Side-chain changes in a minibinder against a bacterial TIGR04076 family protein

The surface that the binder covered on this bacterial TIGR04076 family protein was built from helical segments, loops and a little strand. It presented leucines, prolines and tyrosines among polar and charged side chains, and the 85-residue binder lay against it with its first and third helices.

Target sequence: MKSDLVIEVVAIRGCCPVYKKGFVFRIKQGYKLVADAPICMHSLLSLAPYYASLSRGVSPGELRLAGPDGAAYVQCLDPQEITGGGTVTFRITREEAGEGVKP

Starting binder sequence: SDRADLRRIRNDFKRLIYLAFVVEEAFYSGGPKRETKRQARRVIRRIRRFRRFAKKFDHRFARDARRQMRQVKFLLRVILRLLNQ

Computed backbone of the complex, before any changes:
């Protein structure tokens, strides 16, 4: 069974031309990216290794991604520090096929 | 130069992300177990070499890349554990 992933921008260091804090998008069914606004291609590289495992129930702790609340935290890997741009941190939670299973 | 080395770190980082993704896809798609394990171990070795190389540079990008590759290594170790069940 695959959970949907809810991905929220929770921190931005520096200036990010694409994201604002609080923006939310989803990876549905373990593969389908769904967003209501533009997505930074560089940030997808940060998410690429983890979304399949996270959507299939691998714990954030096993991946060494867990924060204090048990959610997965992934930092954008793009070279914004070289280019003078920002660094984005995502909080990733699972949303079961039904309602209200997780935040 | 430092610029050339940072570009090399960026390029190697992207290649390792891709290789890890390929291993993960092979695992979840039911690919050959023995070959998937071999590929996972090979990528882990490359990550270790990458991390040693990146450690030589006093630059935030190199430190961030090093840290993120540690997390990718843990992903591959989870896959190896699941394959050994």
């Amino acid at each position: 069974m695959k959970s949907d992933l809810v991905i929220e921008v929770v921190a931005i260091r520096g200036c990010c031309p694409v994201y604002k804090k609080g923006f939310v998008f989803r990876i549905k069914q373990g593969y389908k990216l769904v967003a209501d606004a533009p997505i930074c291609m560089h940030s997808l590289l940060s998410l690429a290794p983890y979304y399949a495992s996270l959507s299939r129930g691998v714990s954030p702790g096993e991946l060494r991604l867990a924060g204090p609340d048990g959610a997965a935290y992934v930092q954008c890997l793009d070279p914004q520090e070289i280019t003078g741009g920002g660094t984005v941190t995502f909080r990733i939670t699972r949303e079961e096929a039904g309602e209200g299973v997780k935040p | 130069s430092d610029r050339a080395d940072l570009r090399r770190i960026r390029n190697d980082f992207k290649r390792l992300i891709y290789l890890a993704f390929v291993v993960e896809e092979a695992f979840y798609s039911g690919g050959p177990k023995r070959e998937t394990k071999r590929q996972a171990r090979r990528v882990i070795r490359r990550i270790r070499r990458f991390r040693r190389f990146a450690k030589k540079f006093d630059h935030r990008f190199a430190r961030d890349a090093r840290r993120q590759m540690r997390q990718v290594k843990f992903l591959l170790r989870v896959i190896l554990r699941l394959l050994n069940q």

All structures and binding changes described here were predicted by computation, not observed in experiments. Each trial was made on the best design so far, the template, and compared with it. Residues belong to the binder unless assigned to the target.

1. R67T+F74Y, placed in the starting template, seemed inconsequential for predicted binding. On helix 3, Thr67 gave up the hydrogen bond from Arg67 to target Gln75. Tyr74 lay against target Arg64, as Phe74 had, and added a hydrogen bond to it. The loss and gain may have cancelled, or neither mattered much. Neither mutation was kept.

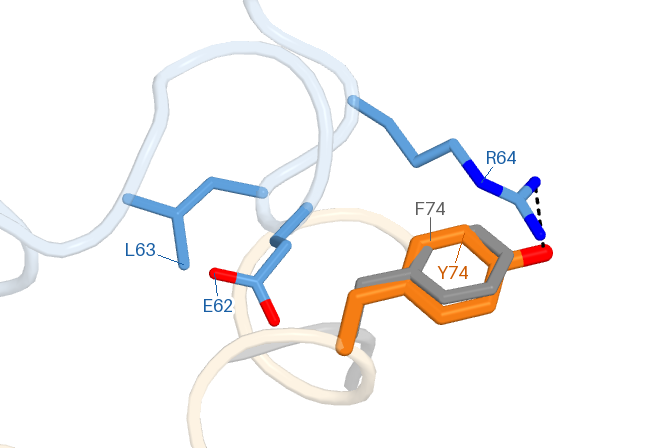
F74Y, with the old side chain in gray, the new one in orange, and target Glu62, Leu63 and Arg64 in blue. Throughout, dashed lines are the polar contacts of just the one model drawn; the text goes by what most predictions agree on, which may be fewer bonds.

2. With I17L, the binder was predicted to bind more avidly. Ile17, on helix 1, had rested on target Pro49, whereas leucine reached both that proline and target Leu45. Moving the branch one carbon outward probably fitted this hydrophobic patch better. Elsewhere, Arg10 gained a salt bridge to target Asp78, and Asp64 met target Leu77. This variant became the template.

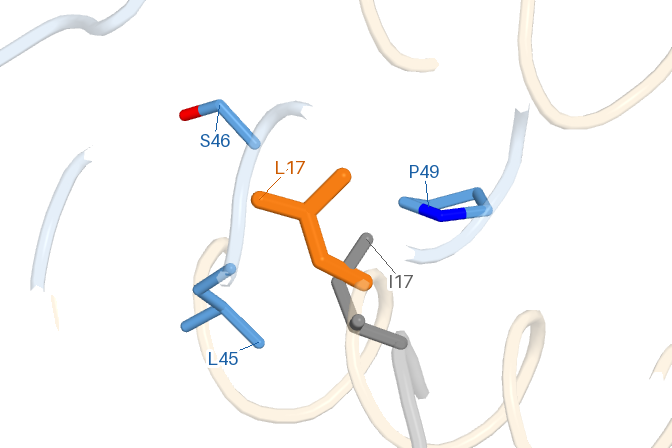
I17L beside target Leu45, Ser46 and Pro49.

3. Carrying P32D, the binder was essentially unchanged in computed binding. Neither proline nor aspartate at this loop position made a lasting contact with the target, although Phe74 picked up target Leu63. The template stayed as it was.

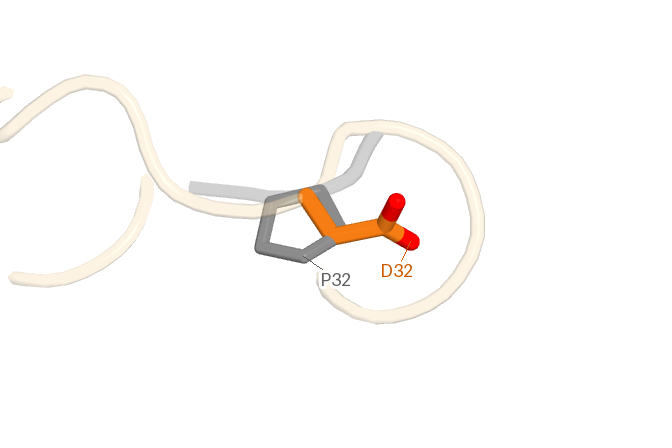
P32D, with no target residue near enough to be drawn.

4. Y28F appeared strongly unfavorable to predicted binding and was dropped. Tyr28, on helix 1, had lain across target Ala52, Ser53 and Arg56 while hydrogen-bonding to the serine. Phenylalanine preserved the packing but lacked the bond, which suggested that the hydroxyl was an important anchor. Farther away, Arg60 no longer leaned on target Arg13.

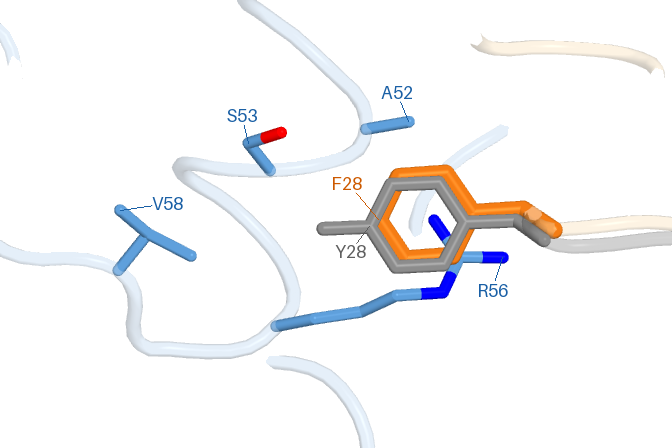
Y28F among target Ala52, Ser53, Arg56 and Val58.

5. With L17N, the binder was expected to bind less avidly. Asparagine still touched target Pro49 but lost target Leu45. Although shaped much like leucine, it ends in a polar amide, presumably a poor partner for these nonpolar side chains. Leu17 was retained.

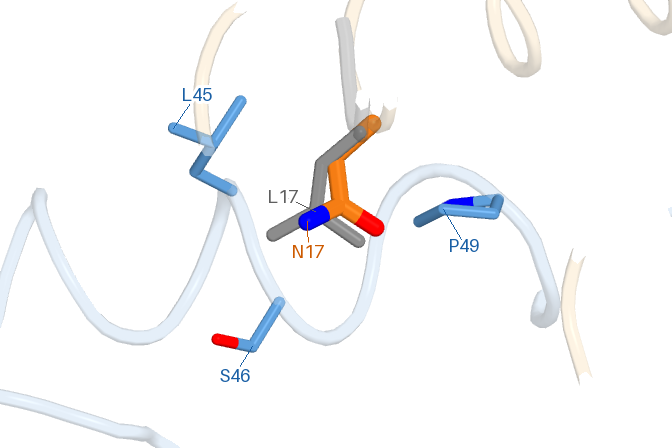
L17N beside target Leu45, Ser46 and Pro49.

6. Carrying A20V, the binder was severely impaired in modelled binding. Ala20, on helix 1, had made no persistent target contact, and valine only grazed target Pro49. On helix 3, Val72 gained target Tyr50 while Gln71 stopped packing against target Arg64. The added bulk may have shifted how the binder sat, but these contacts did not readily explain so large a loss. Alanine stayed.

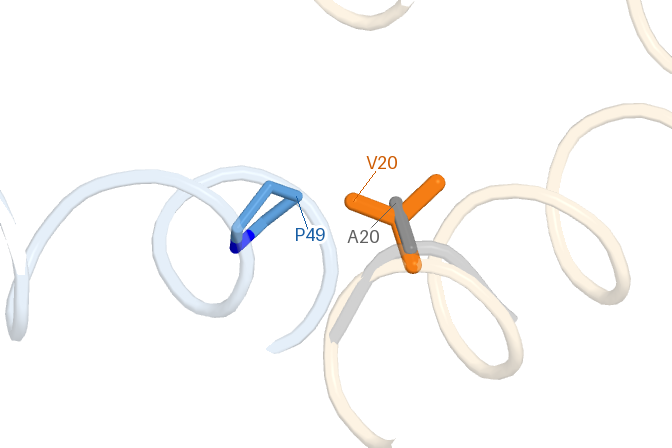
A20V near target Pro49.

7. R7Y+R67Q seemed to make little difference to predicted binding. On helix 1, Tyr7 settled against target Ile82, which Arg7 had only brushed. Gln67 lacked the arginine's hydrogen bond to target Gln75, while Asp64 gained a salt bridge to target Arg13. As in trial 1, losing Arg67 was tolerated, though a companion mutation could have masked a cost. The pair was not kept.

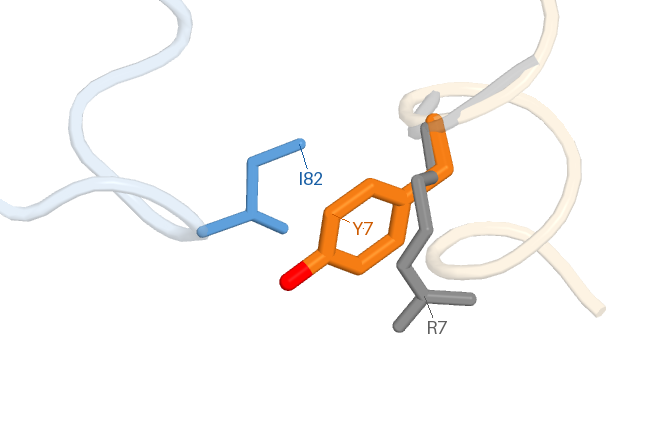
R7Y next to target Ile82.

8. With Q68V, the binder was predicted to bind far less avidly. Gln68, on helix 3, had hydrogen-bonded to the backbone of target Gln75 and lain against target Leu77. The variant could not be placed reliably on the target, so its contacts were unknown. A short, nonpolar valine cannot supply that bond, which was a plausible cause. The template kept its glutamine.

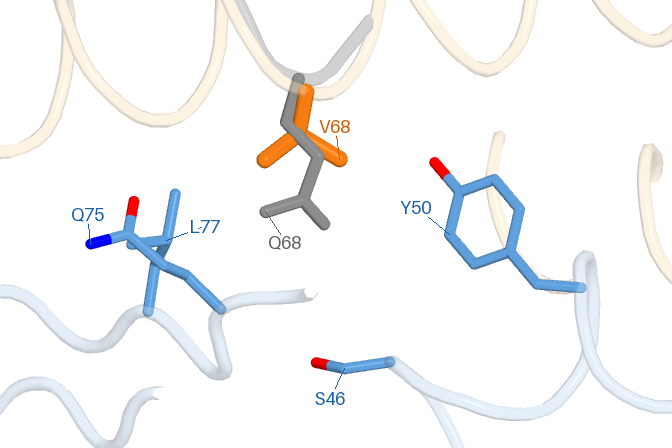
Q68V, superimposed on the template's pose, with target Ser46, Tyr50, Gln75 and Leu77.

9. Carrying F74A, the binder was improved in computed binding. Phe74 had leaned on target Arg64. Alanine sat against target Leu63 and Arg64, and nearby Arg70 now also packed against that arginine. Since tyrosine had brought no net gain in trial 1, a ring was apparently unnecessary here, and removing it may have let helix 3 sit more snugly. This became the template.

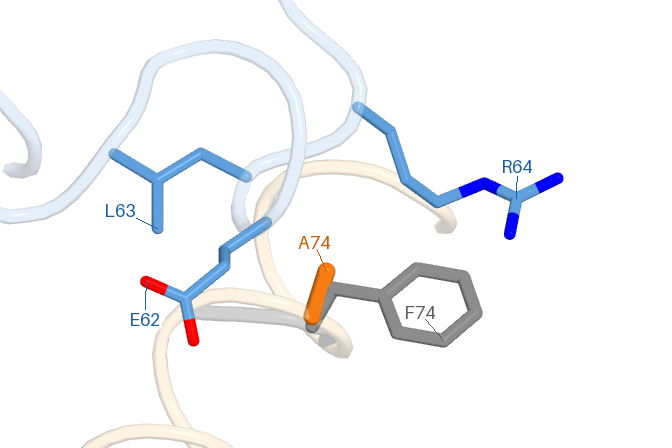
F74A facing target Glu62, Leu63 and Arg64.

10. F13Y, placed in the new template, appeared neutral for predicted binding. Either ring at this helix 1 position rested on target Leu77, and the added hydroxyl found no steady partner on the target. The mutation was not carried forward.

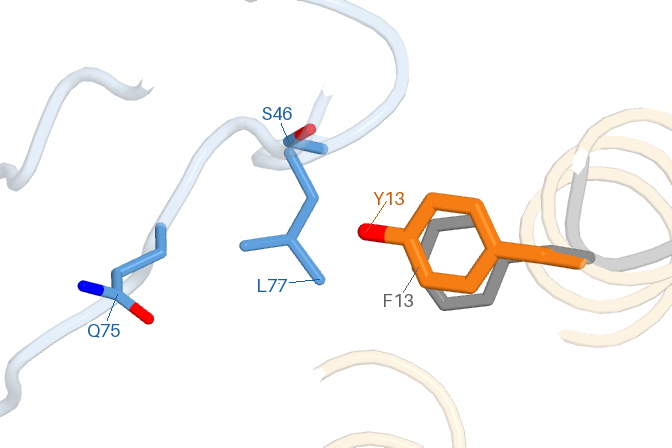
F13Y with target Ser46, Gln75 and Leu77.

11. With E25M+Y28F, the binder was expected to bind less avidly, and the pair was dropped. Phe28 again kept the ring contacts but lost the hydrogen bond to target Ser53. On the same helix, Met25 skimmed target Tyr51 and Ala52, where Glu25 had made no stable contact. The penalty was milder than in trial 4, but the template also differed, so methionine could not be credited.

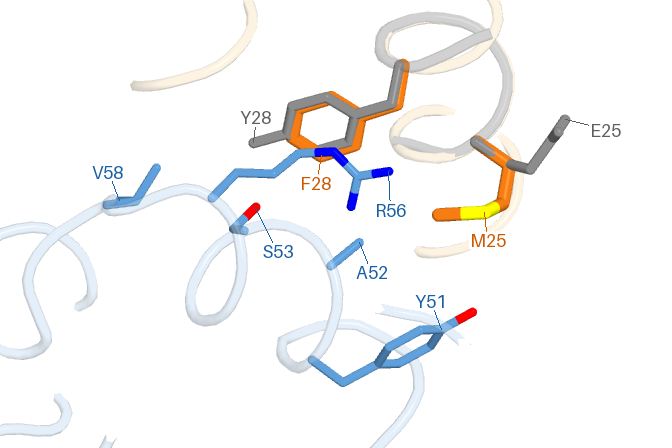
E25M+Y28F with target Tyr51, Ala52, Ser53, Arg56 and Val58.

12. Carrying K14E, the binder roughly matched the template in modelled binding. Lys14, on helix 1, had lain against target Leu45. Glutamate kept that contact and added both packing and a hydrogen bond with target His42. The new bond may merely have repaid the cost of taking water from the carboxylate. Lysine remained.

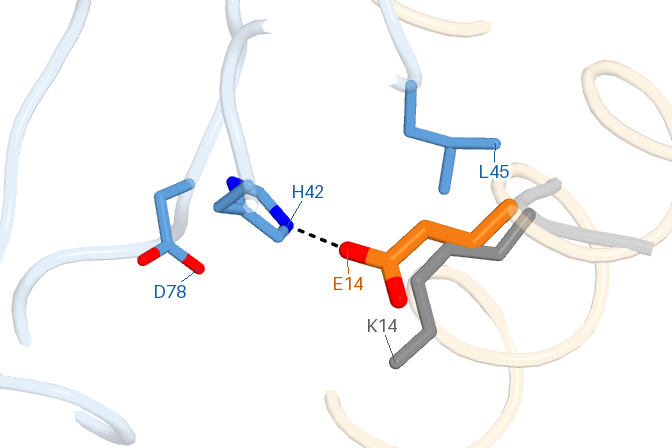
K14E near target His42, Leu45 and Asp78.

13. R10Y+F13A seemed favorable to predicted binding. On helix 1, the salt bridge from Arg10 to target Asp78 gave way to a tyrosine spread over target Leu77, Pro79 and Thr83. Ala13 still touched target Leu77, as Phe13 had, and Leu17 now reached it too. Asp64 left that leucine and hydrogen-bonded to target Gln75. Removing one ring may have made room for another a helical turn away, but neither mutation was tested alone. Both entered the template.

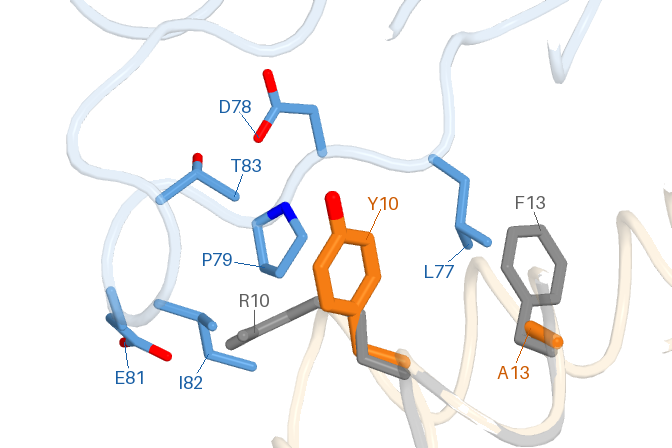
R10Y+F13A against target Leu77, Asp78, Pro79, Ile82 and Thr83.

14. With E24D, the binder was predicted to bind much as before. Glu24, on helix 1, had hydrogen-bonded to the backbone and side chain of target Ser53, which the shorter aspartate scarcely reached. Meanwhile, Ala20 met target Pro49 and Leu75 met target Tyr50. Either this packing compensated or the bonds were worth little. The template retained Glu24.

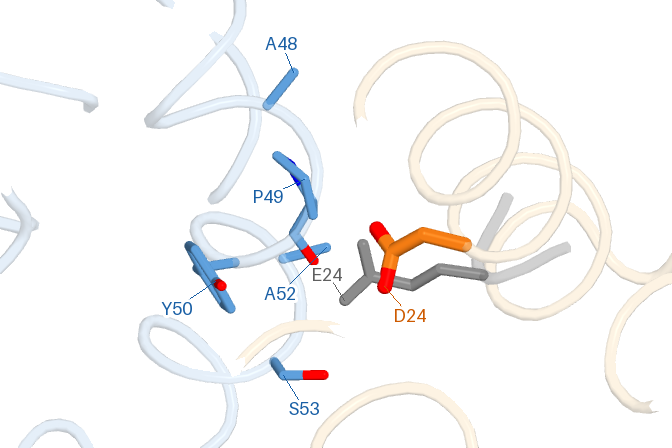
E24D with target Ala48, Pro49, Tyr50, Ala52 and Ser53.

15. Carrying Y18W, the binder was about unchanged in computed binding. Tryptophan, on helix 1, made fuller contact with target Leu45 than the glancing one of Tyr18. That leucine was already met by Lys14 and Leu17, so further cover perhaps added little. The mutation was not kept.

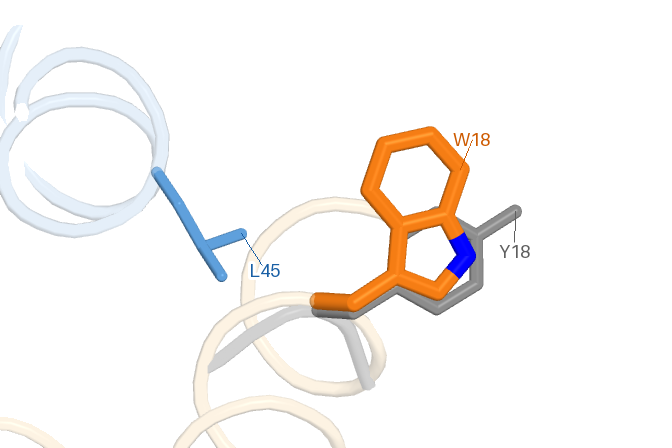
Y18W beside target Leu45.

16. Y28L appeared unfavorable to predicted binding. Leucine held on to target Arg56 but lost the tyrosine's contacts with target Ala52 and Ser53, including the hydrogen bond. Glu24 also lost its bonds to that serine, and Phe21 left target Tyr51. Every replacement of Tyr28 had removed its hydroxyl and fared worse, suggesting that hydrophobic bulk alone was insufficient. Tyrosine stayed.

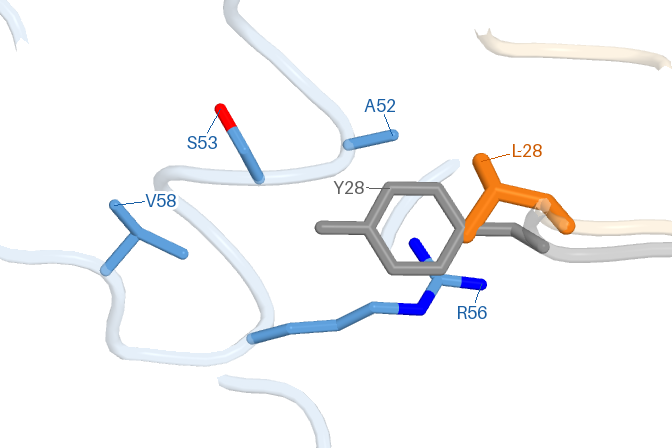
Y28L among target Ala52, Ser53, Arg56 and Val58.

17. With A13V, the binder was expected to bind less avidly. Valine lost the alanine's contact with target Leu77. Tyr10 and Leu17 also came away from that leucine, which Asp64 and Gln68 met instead, and Tyr10 lost target Thr83. Larger rings had fitted here alongside Arg10, so the trouble was probably branching near the backbone, or crowding of Tyr10, more than size alone. Ala13 was kept.

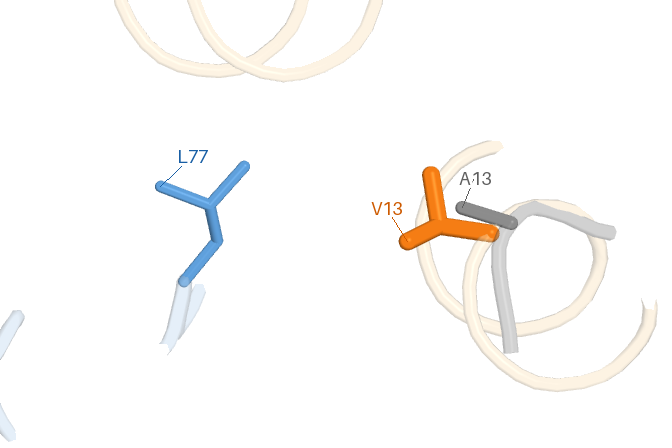
A13V next to target Leu77.

The best design overall came from trial 13. It carried R10Y+F13A+I17L+F74A, had a confidently modelled interface, and was predicted to bind far better than the starting design.

Final binder sequence: SDRADLRRIYNDAKRLLYLAFVVEEAFYSGGPKRETKRQARRVIRRIRRFRRFAKKFDHRFARDARRQMRQVKALLRVILRLLNQ

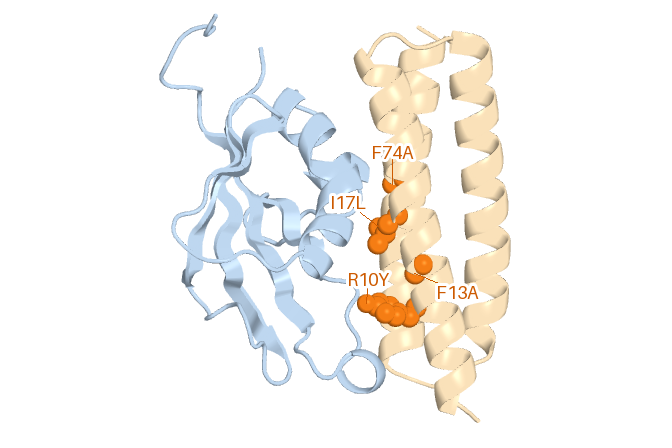
The final complex, with the target in pale blue, the binder in pale orange, and the side chains that differ from the start as orange spheres.

On helix 1, the predictions favored tyrosine at position 28, bonded to target Ser53, and leucine at 17, spanning target Leu45 and Pro49. They also favored Tyr10 paired with a small Ala13 over the target loop bearing Leu77 and Pro79. On helix 3, they preferred glutamine to valine at 68 and alanine to phenylalanine at 74. Phe21, Phe61 and Leu75 supplied further hydrophobic contacts, and Asp64 and Arg81 formed salt bridges with the target's Arg13 and Glu62, though none of these was varied. Extra contacts from positions 14 and 18 brought no predicted gain. The changes to avoid, by these predictions, were losing the hydroxyl at 28, putting a polar side chain at 17, and placing β-branched valine at 13, 20 or 68.